Fitting a minibinder to a peptidase M15C domain

How can a small protein cover greasy side chains while also satisfying the polar groups beside them? That is the problem posed by this site on a peptidase M15C domain-containing protein, where a helix and neighbouring strands present hydrocarbon, backbone groups and charge close together.

The target sequence: MSLNREQAAFLQHVAELIRKAPEYGLLLTAGELYRTPEQQALHIKNGRSKTMNSRHLDRMAVDLNFFEIGPDHSLKLVYDGDGVRRLGAFWESLDPANRWGGNWSSFKDTPHFERGKSPGSPSAVA

The starting binder, 64 residues long: MPDFTNLSDEQLDRAFQSYIGLRRLIVRAKRQGMSGVEALEEVAREMARKISEAVQESEERKAR

Backbone model:
Amino acid sequence: MSLNREQAAFLQHVAELIRKAPEYGLLLTAGELYRTPEQQALHIKNGRSKTMNSRHLDRMAVDLNFFEIGPDHSLKLVYDGDGVRRLGAFWESLDPANRWGGNWSSFKDTPHFERGKSPGSPSAVA
Amino acid sequence: MPDFTNLSDEQLDRAFQSYIGLRRLIVRAKRQGMSGVEALEEVAREMARKISEAVQESEERKAR
Repeated sequence: MSLNREQAAFLQHVAELIRKAPEYGLLLTAGELYRTPEQQALHIKNGRSKTMNSRHLDRMAVDLNFFEIGPDHSLKLVYDGDGVRRLGAFWESLDPANRWGGNWSSFKDTPHFERGKSPGSPSAVA
Repeated sequence: MPDFTNLSDEQLDRAFQSYIGLRRLIVRAKRQGMSGVEALEEVAREMARKISEAVQESEERKAR
């Protein structure tokens, strides 16, 4: 699958995530997107990177902020909770390549949503 | 989408801030040349429509 097709799938899934969030009592706001190869080249040109970061080049990612919608419709910035965990599971249900940082075993990064290489690709690792 | 019915001024401001955040994400994705930004734009249009409807409904109630 081409990089353009992977980016389109990624952004389609981000749109689905944003639509889904209110069903779990959340609103999402924009955070950082992970870079295209062109943006990575600019970081190398600026001396911020000495080598290729293949993880950045192989992944599509976004960081999002969660606001919990209270019973009085108030909004509170949150980092975890039932709604956040349900949203992370929803993200991973959309595609085998989707990873939510809240499920990482060493340390959790709940704002982080990414699309990596599919485990079912011809070169998938164990 | 959030239900914006009977929102206070604070709640409406928070809904609008969420919309602005989505618009900023769209701008970033376009500047990076990403394919598929139209999916985000459709969500933004729906959010804007619901916010406008909530404001219009509130103004109509006050005019009774």

All structures and outcomes here come from a computational model, and none has been tested experimentally. Each variant makes one mutation in the binder and is compared with the current lead, initially the starting design.

1. Problem: L40, in the binder's second helix, rests on target V14 and A15. What does L to V at position 40 do? Solution: The variant is predicted to bind far more weakly and is dropped. The model cannot place it reliably. Valine is shorter and less suited to helices, so it probably fails to fill this hydrophobic spot.

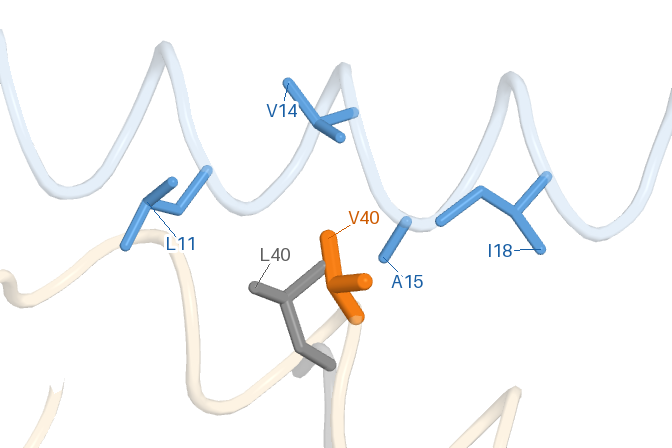
L to V at position 40, overlaid on the earlier pose near target L11, V14, A15 and I18, with the old side chain gray, the new one orange and the target's residues blue. In every panel, a dashed line is a polar contact in that particular model; a bond that most other predictions lack is treated as absent in the text.

2. Problem: Binder E42, in the same helix, only grazes target R19. How does E to K at position 42 fare? Solution: Predicted binding is weaker, and the lead stands. No dependable pose emerges, but a plausible cause is that a positive lysine near arginine turns attraction into repulsion.

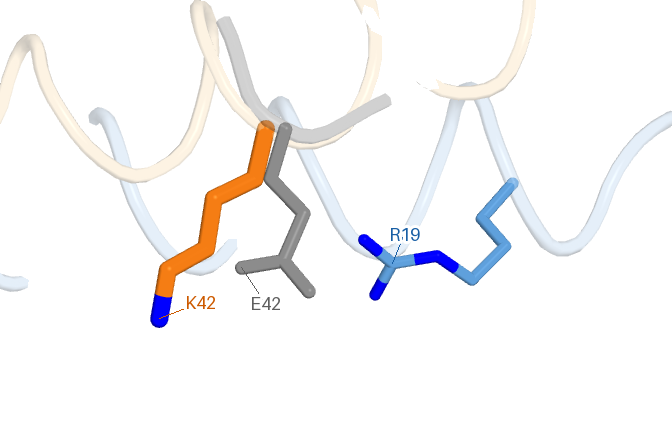
E to K at position 42, beside target R19.

3. Problem: Q11, in the binder's first helix, lies against target H73. What follows from Q to T at position 11? Solution: This variant is predicted to bind more tightly and becomes the current lead. Threonine hydrogen-bonds to the backbone of target H73 and touches L75. Its hydroxyl and methyl groups seem to suit a spot that is both polar and greasy.

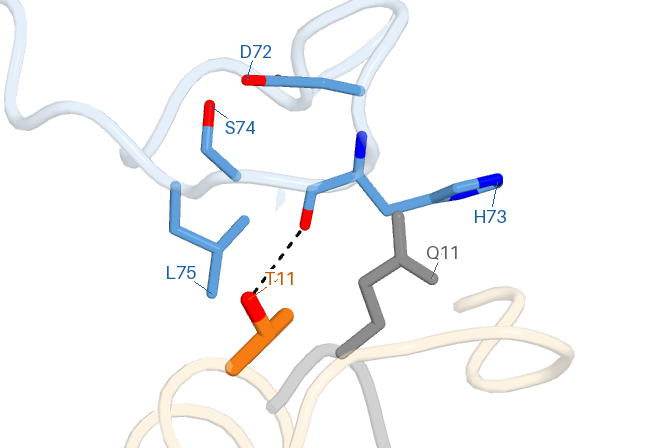
Q to T at position 11, with target H73, S74 and L75.

4. Problem: Binder loop residue S35 touches target N4, and its backbone hydrogen-bonds to Q7 and A8. What about S to E at position 35? Solution: Weaker binding is predicted, so serine stays. Glutamate keeps those interactions and adds contact with target A8, which leaves the loss unexplained. A negative charge may be costly here.

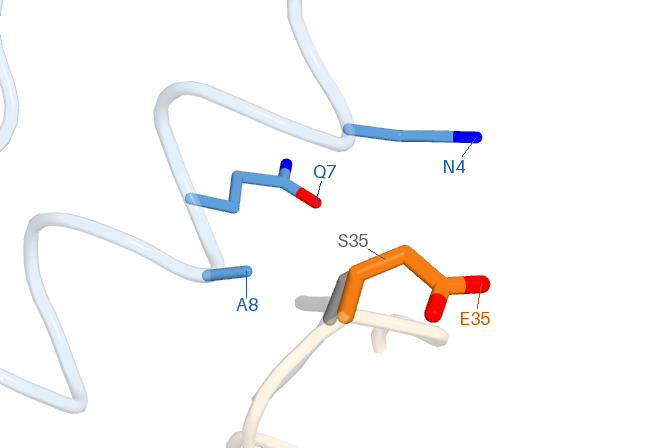
S to E at position 35, with target N4, Q7 and A8.

5. Problem: S18, in the binder's first helix, hydrogen-bonds to the backbone of target L28. What comes of S to N at position 18? Solution: The variant is set aside, as it is predicted to bind more weakly. Asparagine loses the bond and only brushes target L27 and L28, while binder T11 leaves target L75. The larger amide may fit poorly against the strand.

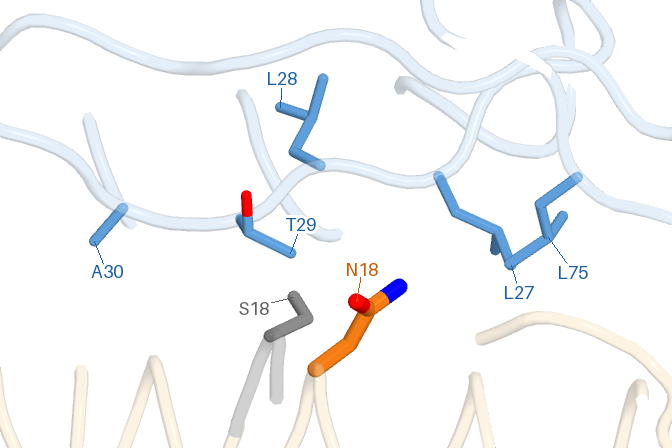
S to N at position 18, near target L27, L28 and T29.

6. Problem: M34, in the loop between the binder's helices, nestles against target Q7, F10 and L11. What is the effect of M to G at position 34? Solution: Predicted binding is far weaker, and methionine is kept. The model finds no convincing complex. Glycine probably leaves a hydrophobic hollow empty, and may loosen the loop too.

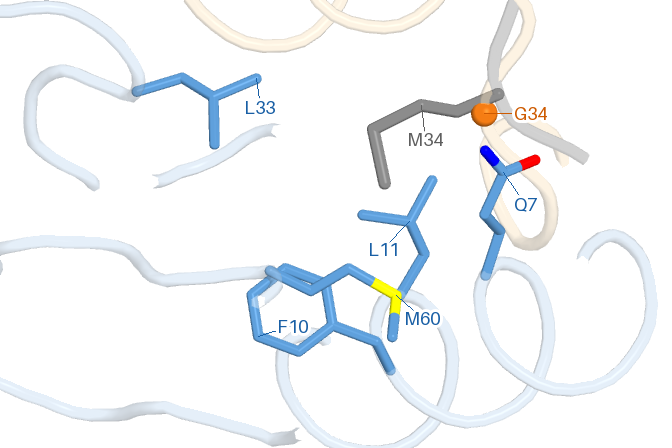
M to G at position 34, overlaid on the earlier pose near target Q7, F10 and L11.

7. Problem: L22, in the binder's first helix, makes marginal contact with target I18. Does L to A at position 22 matter? Solution: Predicted binding is about the same, and the lead is retained. Alanine has no lasting contact with the target. Elsewhere, binder T11 gains contact with target H73 and binder Q32 loses target Y34. The leucine apparently adds little to the interface.

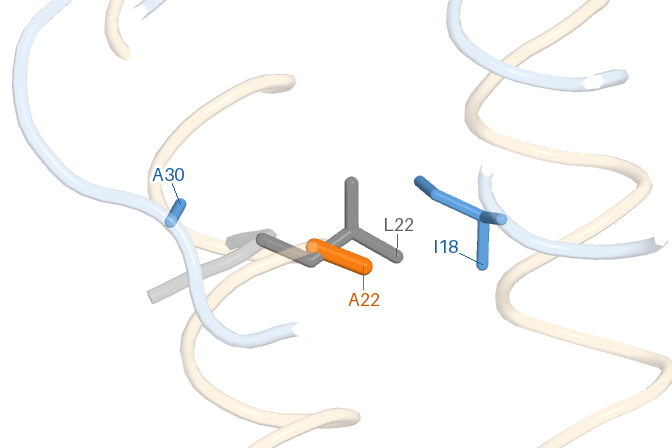
L to A at position 22, near target I18 and A30.

8. Problem: P2, near the binder's N terminus, sits on target P22. How does P to W at position 2 turn out? Solution: Tighter binding is predicted, making this the current lead. Tryptophan spreads across target I18, R19 and P22. The broad ring probably buries enough hydrocarbon to outweigh the contacts lost between binder V43 and target R19, and binder Q32 and target Y34.

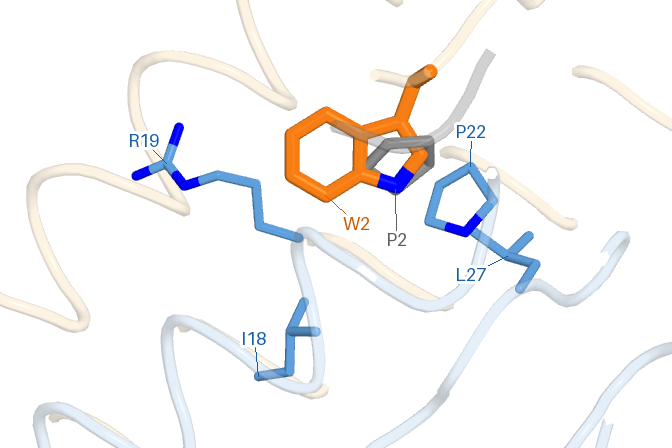
P to W at position 2, with target I18, R19 and P22.

9. Problem: G21, in the binder's first helix, scarcely reaches target A30. What happens with G to A at position 21? Solution: The variant is predicted to bind more tightly and takes over as lead. Alanine lightly touches target T29 and A30, and binder S18 gains a hydrogen bond to T29. With so little direct contact, the benefit may come from steadying the helix, which alanine does better than glycine.

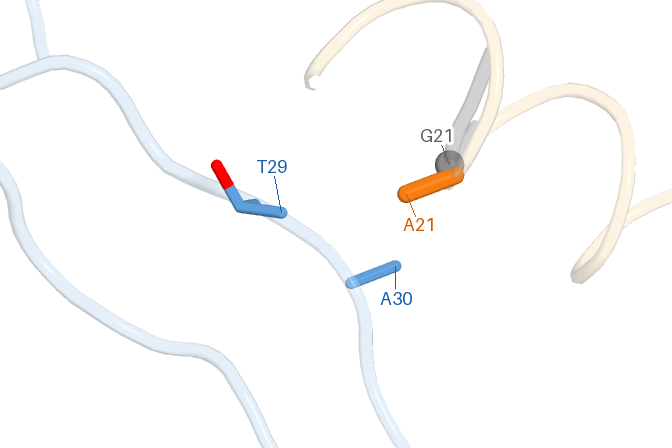
G to A at position 21, facing target T29 and A30.

10. Problem: L7, in the binder's opening loop, leans on target H73. What does L to F at position 7 bring? Solution: Predicted binding tightens, and the mutation is carried forward. Phenylalanine keeps target H73 and also reaches I69 and L75, so its ring likely covers a hydrophobic patch that leucine leaves open.

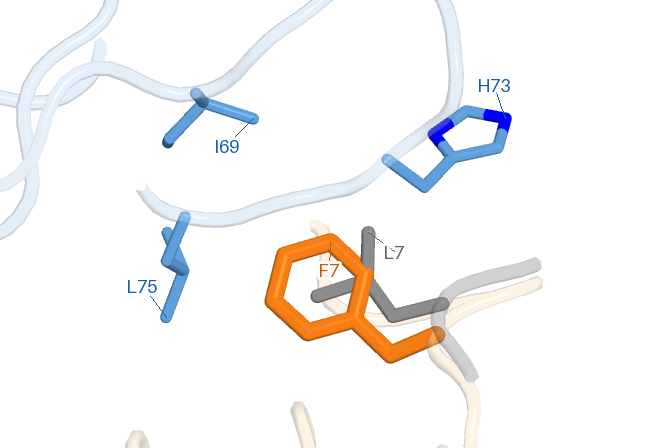
L to F at position 7, with target I69, H73 and L75.

11. Problem: Binder M34 now contacts target Q7, F10, L11 and M60. How does M to T at position 34 compare? Solution: It is predicted to bind more weakly and is not kept. Threonine holds target Q7 and L11 but misses F10 and M60. Among other shifts, binder R28 loses its hydrogen bond to target G31. As with glycine, the likely shortfall is hydrophobic reach.

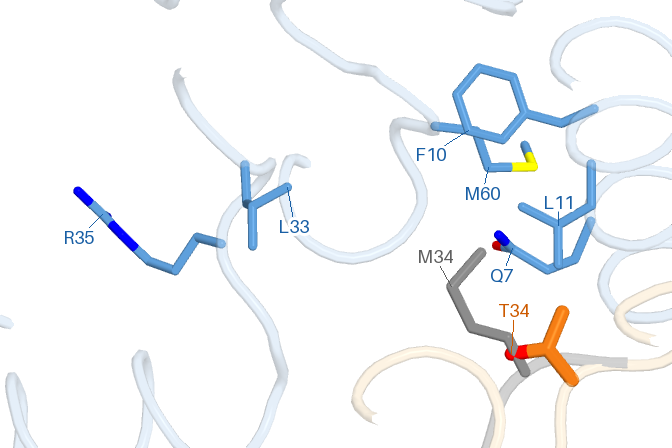
M to T at position 34, near target Q7, F10, L11 and M60.

12. Problem: Binder loop residue N6 lies against target H73. What results from N to Q at position 6? Solution: Predicted binding is essentially unchanged, so asparagine remains. Glutamine meets the same histidine, suggesting that either amide length will serve.

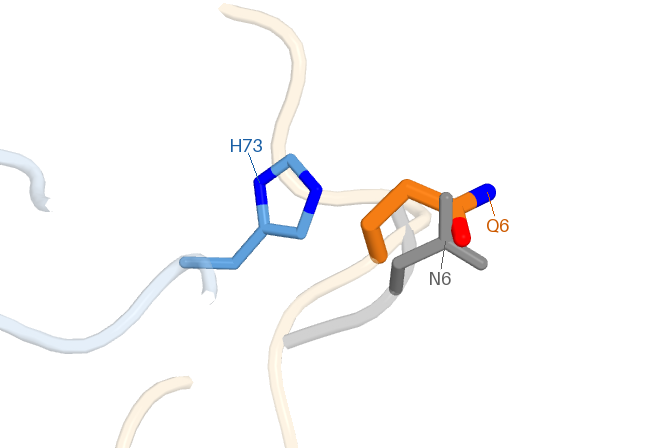
N to Q at position 6, beside target H73.

13. Problem: L25, in the binder's first helix, presses on target A30, L33 and V62. What about L to G at position 25? Solution: The variant is predicted to bind more weakly, leaving the lead in place. Glycine only skims target L33, and other contacts rearrange, with binder F7 losing target L75 and binder V37 losing L11. The mutation probably both uncovers a nonpolar patch and softens the helix.

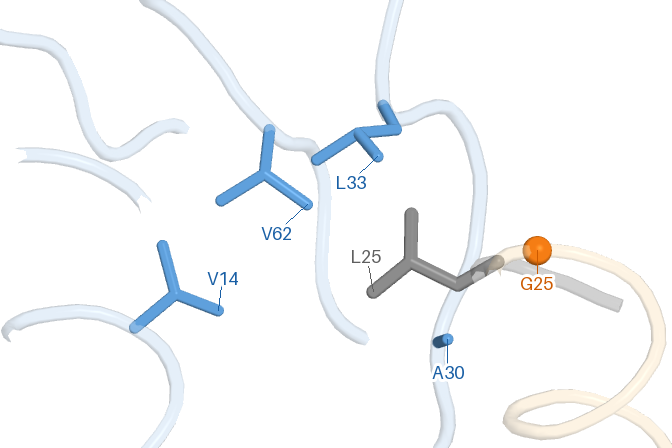
L to G at position 25, near target A30, L33 and V62.

14. Problem: Binder loop residue G36 has faint contact with target A8 and L11. What follows from G to H at position 36? Solution: Predicted binding stays about level, and glycine is retained. Histidine hydrogen-bonds to target N4 and rests on A8, but binder S35 loses its backbone bonds to target Q7 and A8. Gains and losses appear to cancel.

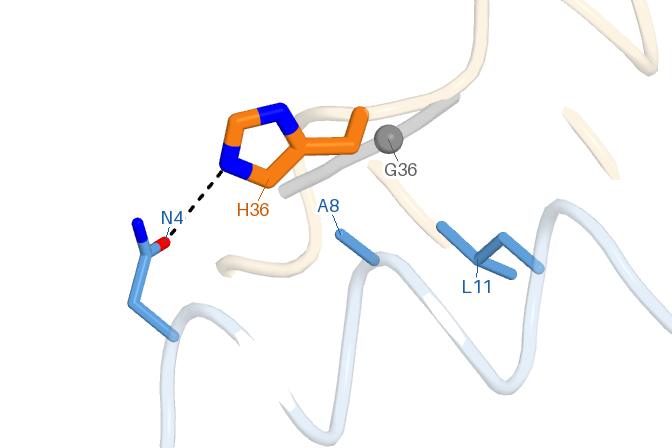
G to H at position 36, with target N4, A8 and L11.

15. Problem: Binder S18 now touches target L27 and T29, hydrogen-bonding to the latter. How does S to Q at position 18 fare? Solution: Binding is predicted to weaken, so serine stays. Glutamine keeps these interactions and adds target F67, while binder R14 gains a bond to the backbone of target L75. The contacts do not explain the result, though both amides tried here suggest that a small residue fits better.

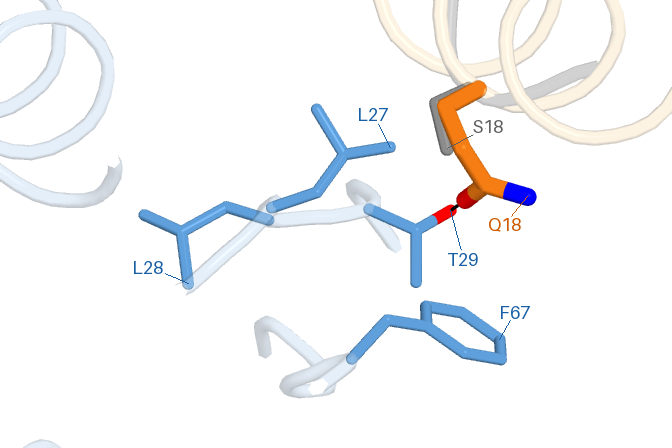
S to Q at position 18, with target L27, T29 and F67.

16. Problem: R28, in the binder's first helix, hydrogen-bonds to the backbone of target G31. What does R to S at position 28 do? Solution: Little changes in predicted binding, and the lead holds. Serine gives up the bond and just brushes target L33. That bond may be worth little, since water competes for such groups and fixing a long arginine costs flexibility.

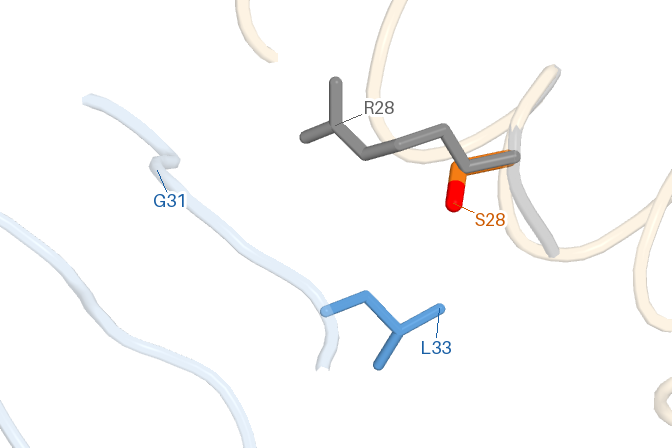
R to S at position 28, near target G31 and L33.

17. Problem: Binder A21 is in light contact with target T29 and A30. What comes of A to S at position 21? Solution: The variant is predicted to bind about as tightly, and alanine is kept. Serine sits closer on both residues and bonds to the backbone of target A30, while binder S18 loses its bond to target T29. One hydrogen bond seems simply to replace another.

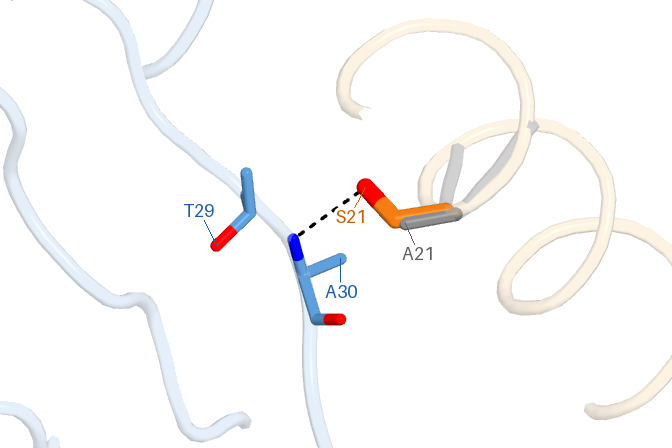
A to S at position 21, facing target T29 and A30.

18. Problem: Binder S35 now hydrogen-bonds to target N4, besides its backbone bonds to Q7 and A8. What is the effect of S to F at position 35? Solution: Predicted binding hardly moves, and the lead is unchanged. Phenylalanine still touches target N4 without bonding to it, and the backbone bonds survive. Bulk seems tolerated, which points to charge as glutamate's drawback.

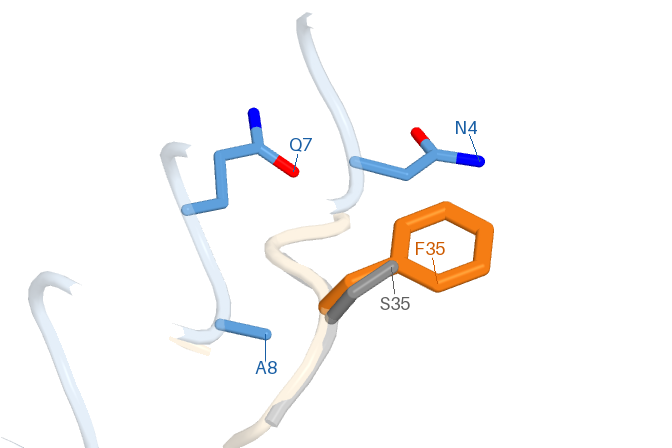
S to F at position 35, with target N4, Q7 and A8.

19. Problem: Binder F7 covers target I69, H73 and L75. How does F to N at position 7 turn out? Solution: This variant is predicted to bind more weakly and is discarded. Asparagine retains only target H73, and binder N6 loses its contact with that histidine. A small polar group presumably cannot cover the patch as the ring does.

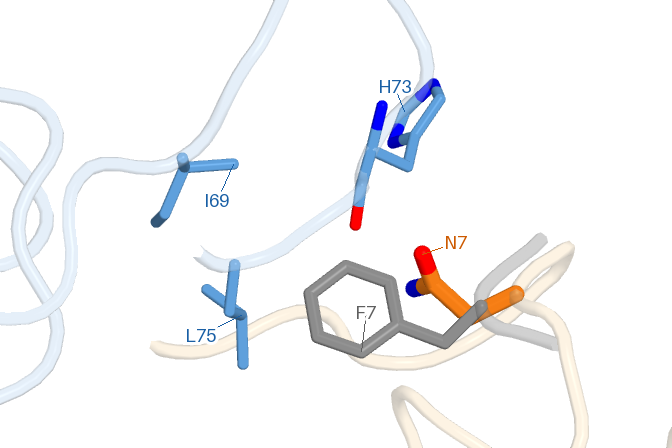
F to N at position 7, near target I69, H73 and L75.

The best design overall carries W2, F7, T11 and A21. It has a confidently modelled interface and is predicted to bind far more tightly than the starting binder.

Its sequence: MWDFTNFSDETLDRAFQSYIALRRLIVRAKRQGMSGVEALEEVAREMARKISEAVQESEERKAR

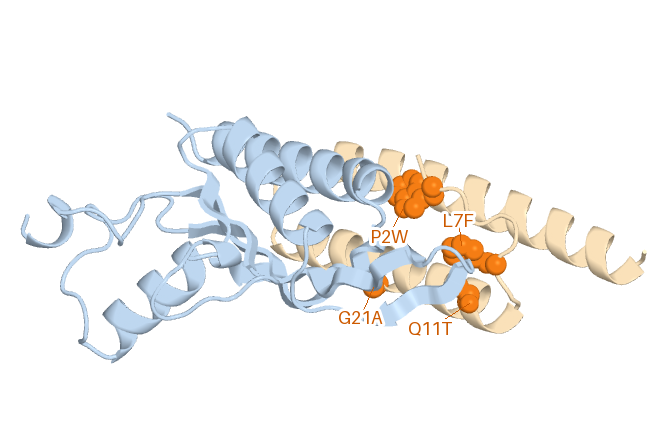
The whole final complex, with the target pale blue, the binder pale orange and side chains that differ from the start as orange spheres.

What does this target want from a binder? Above all, the predictions favor hydrophobic side chains with enough reach: binder M34 against target F10, L11 and M60, binder L40 on target V14 and A15, and binder L25 on target A30, L33 and V62. They also favor aromatic rings near the binder's N terminus, with W2 over target I18 and P22, and F7 over target I69, H73 and L75.

Along the strands, compact residues are preferred: threonine at binder position 11, serine at 18, and alanine or serine at 21. Positions 6, 22, 28 and 36 tolerate the replacements tried, and extra hydrogen bonds or contacts do not guarantee a gain. The predictions argue against shortening the side chains at 7, 25, 34 and 40, and against larger amides at 18, glutamate at 35, or lysine at 42 near target R19.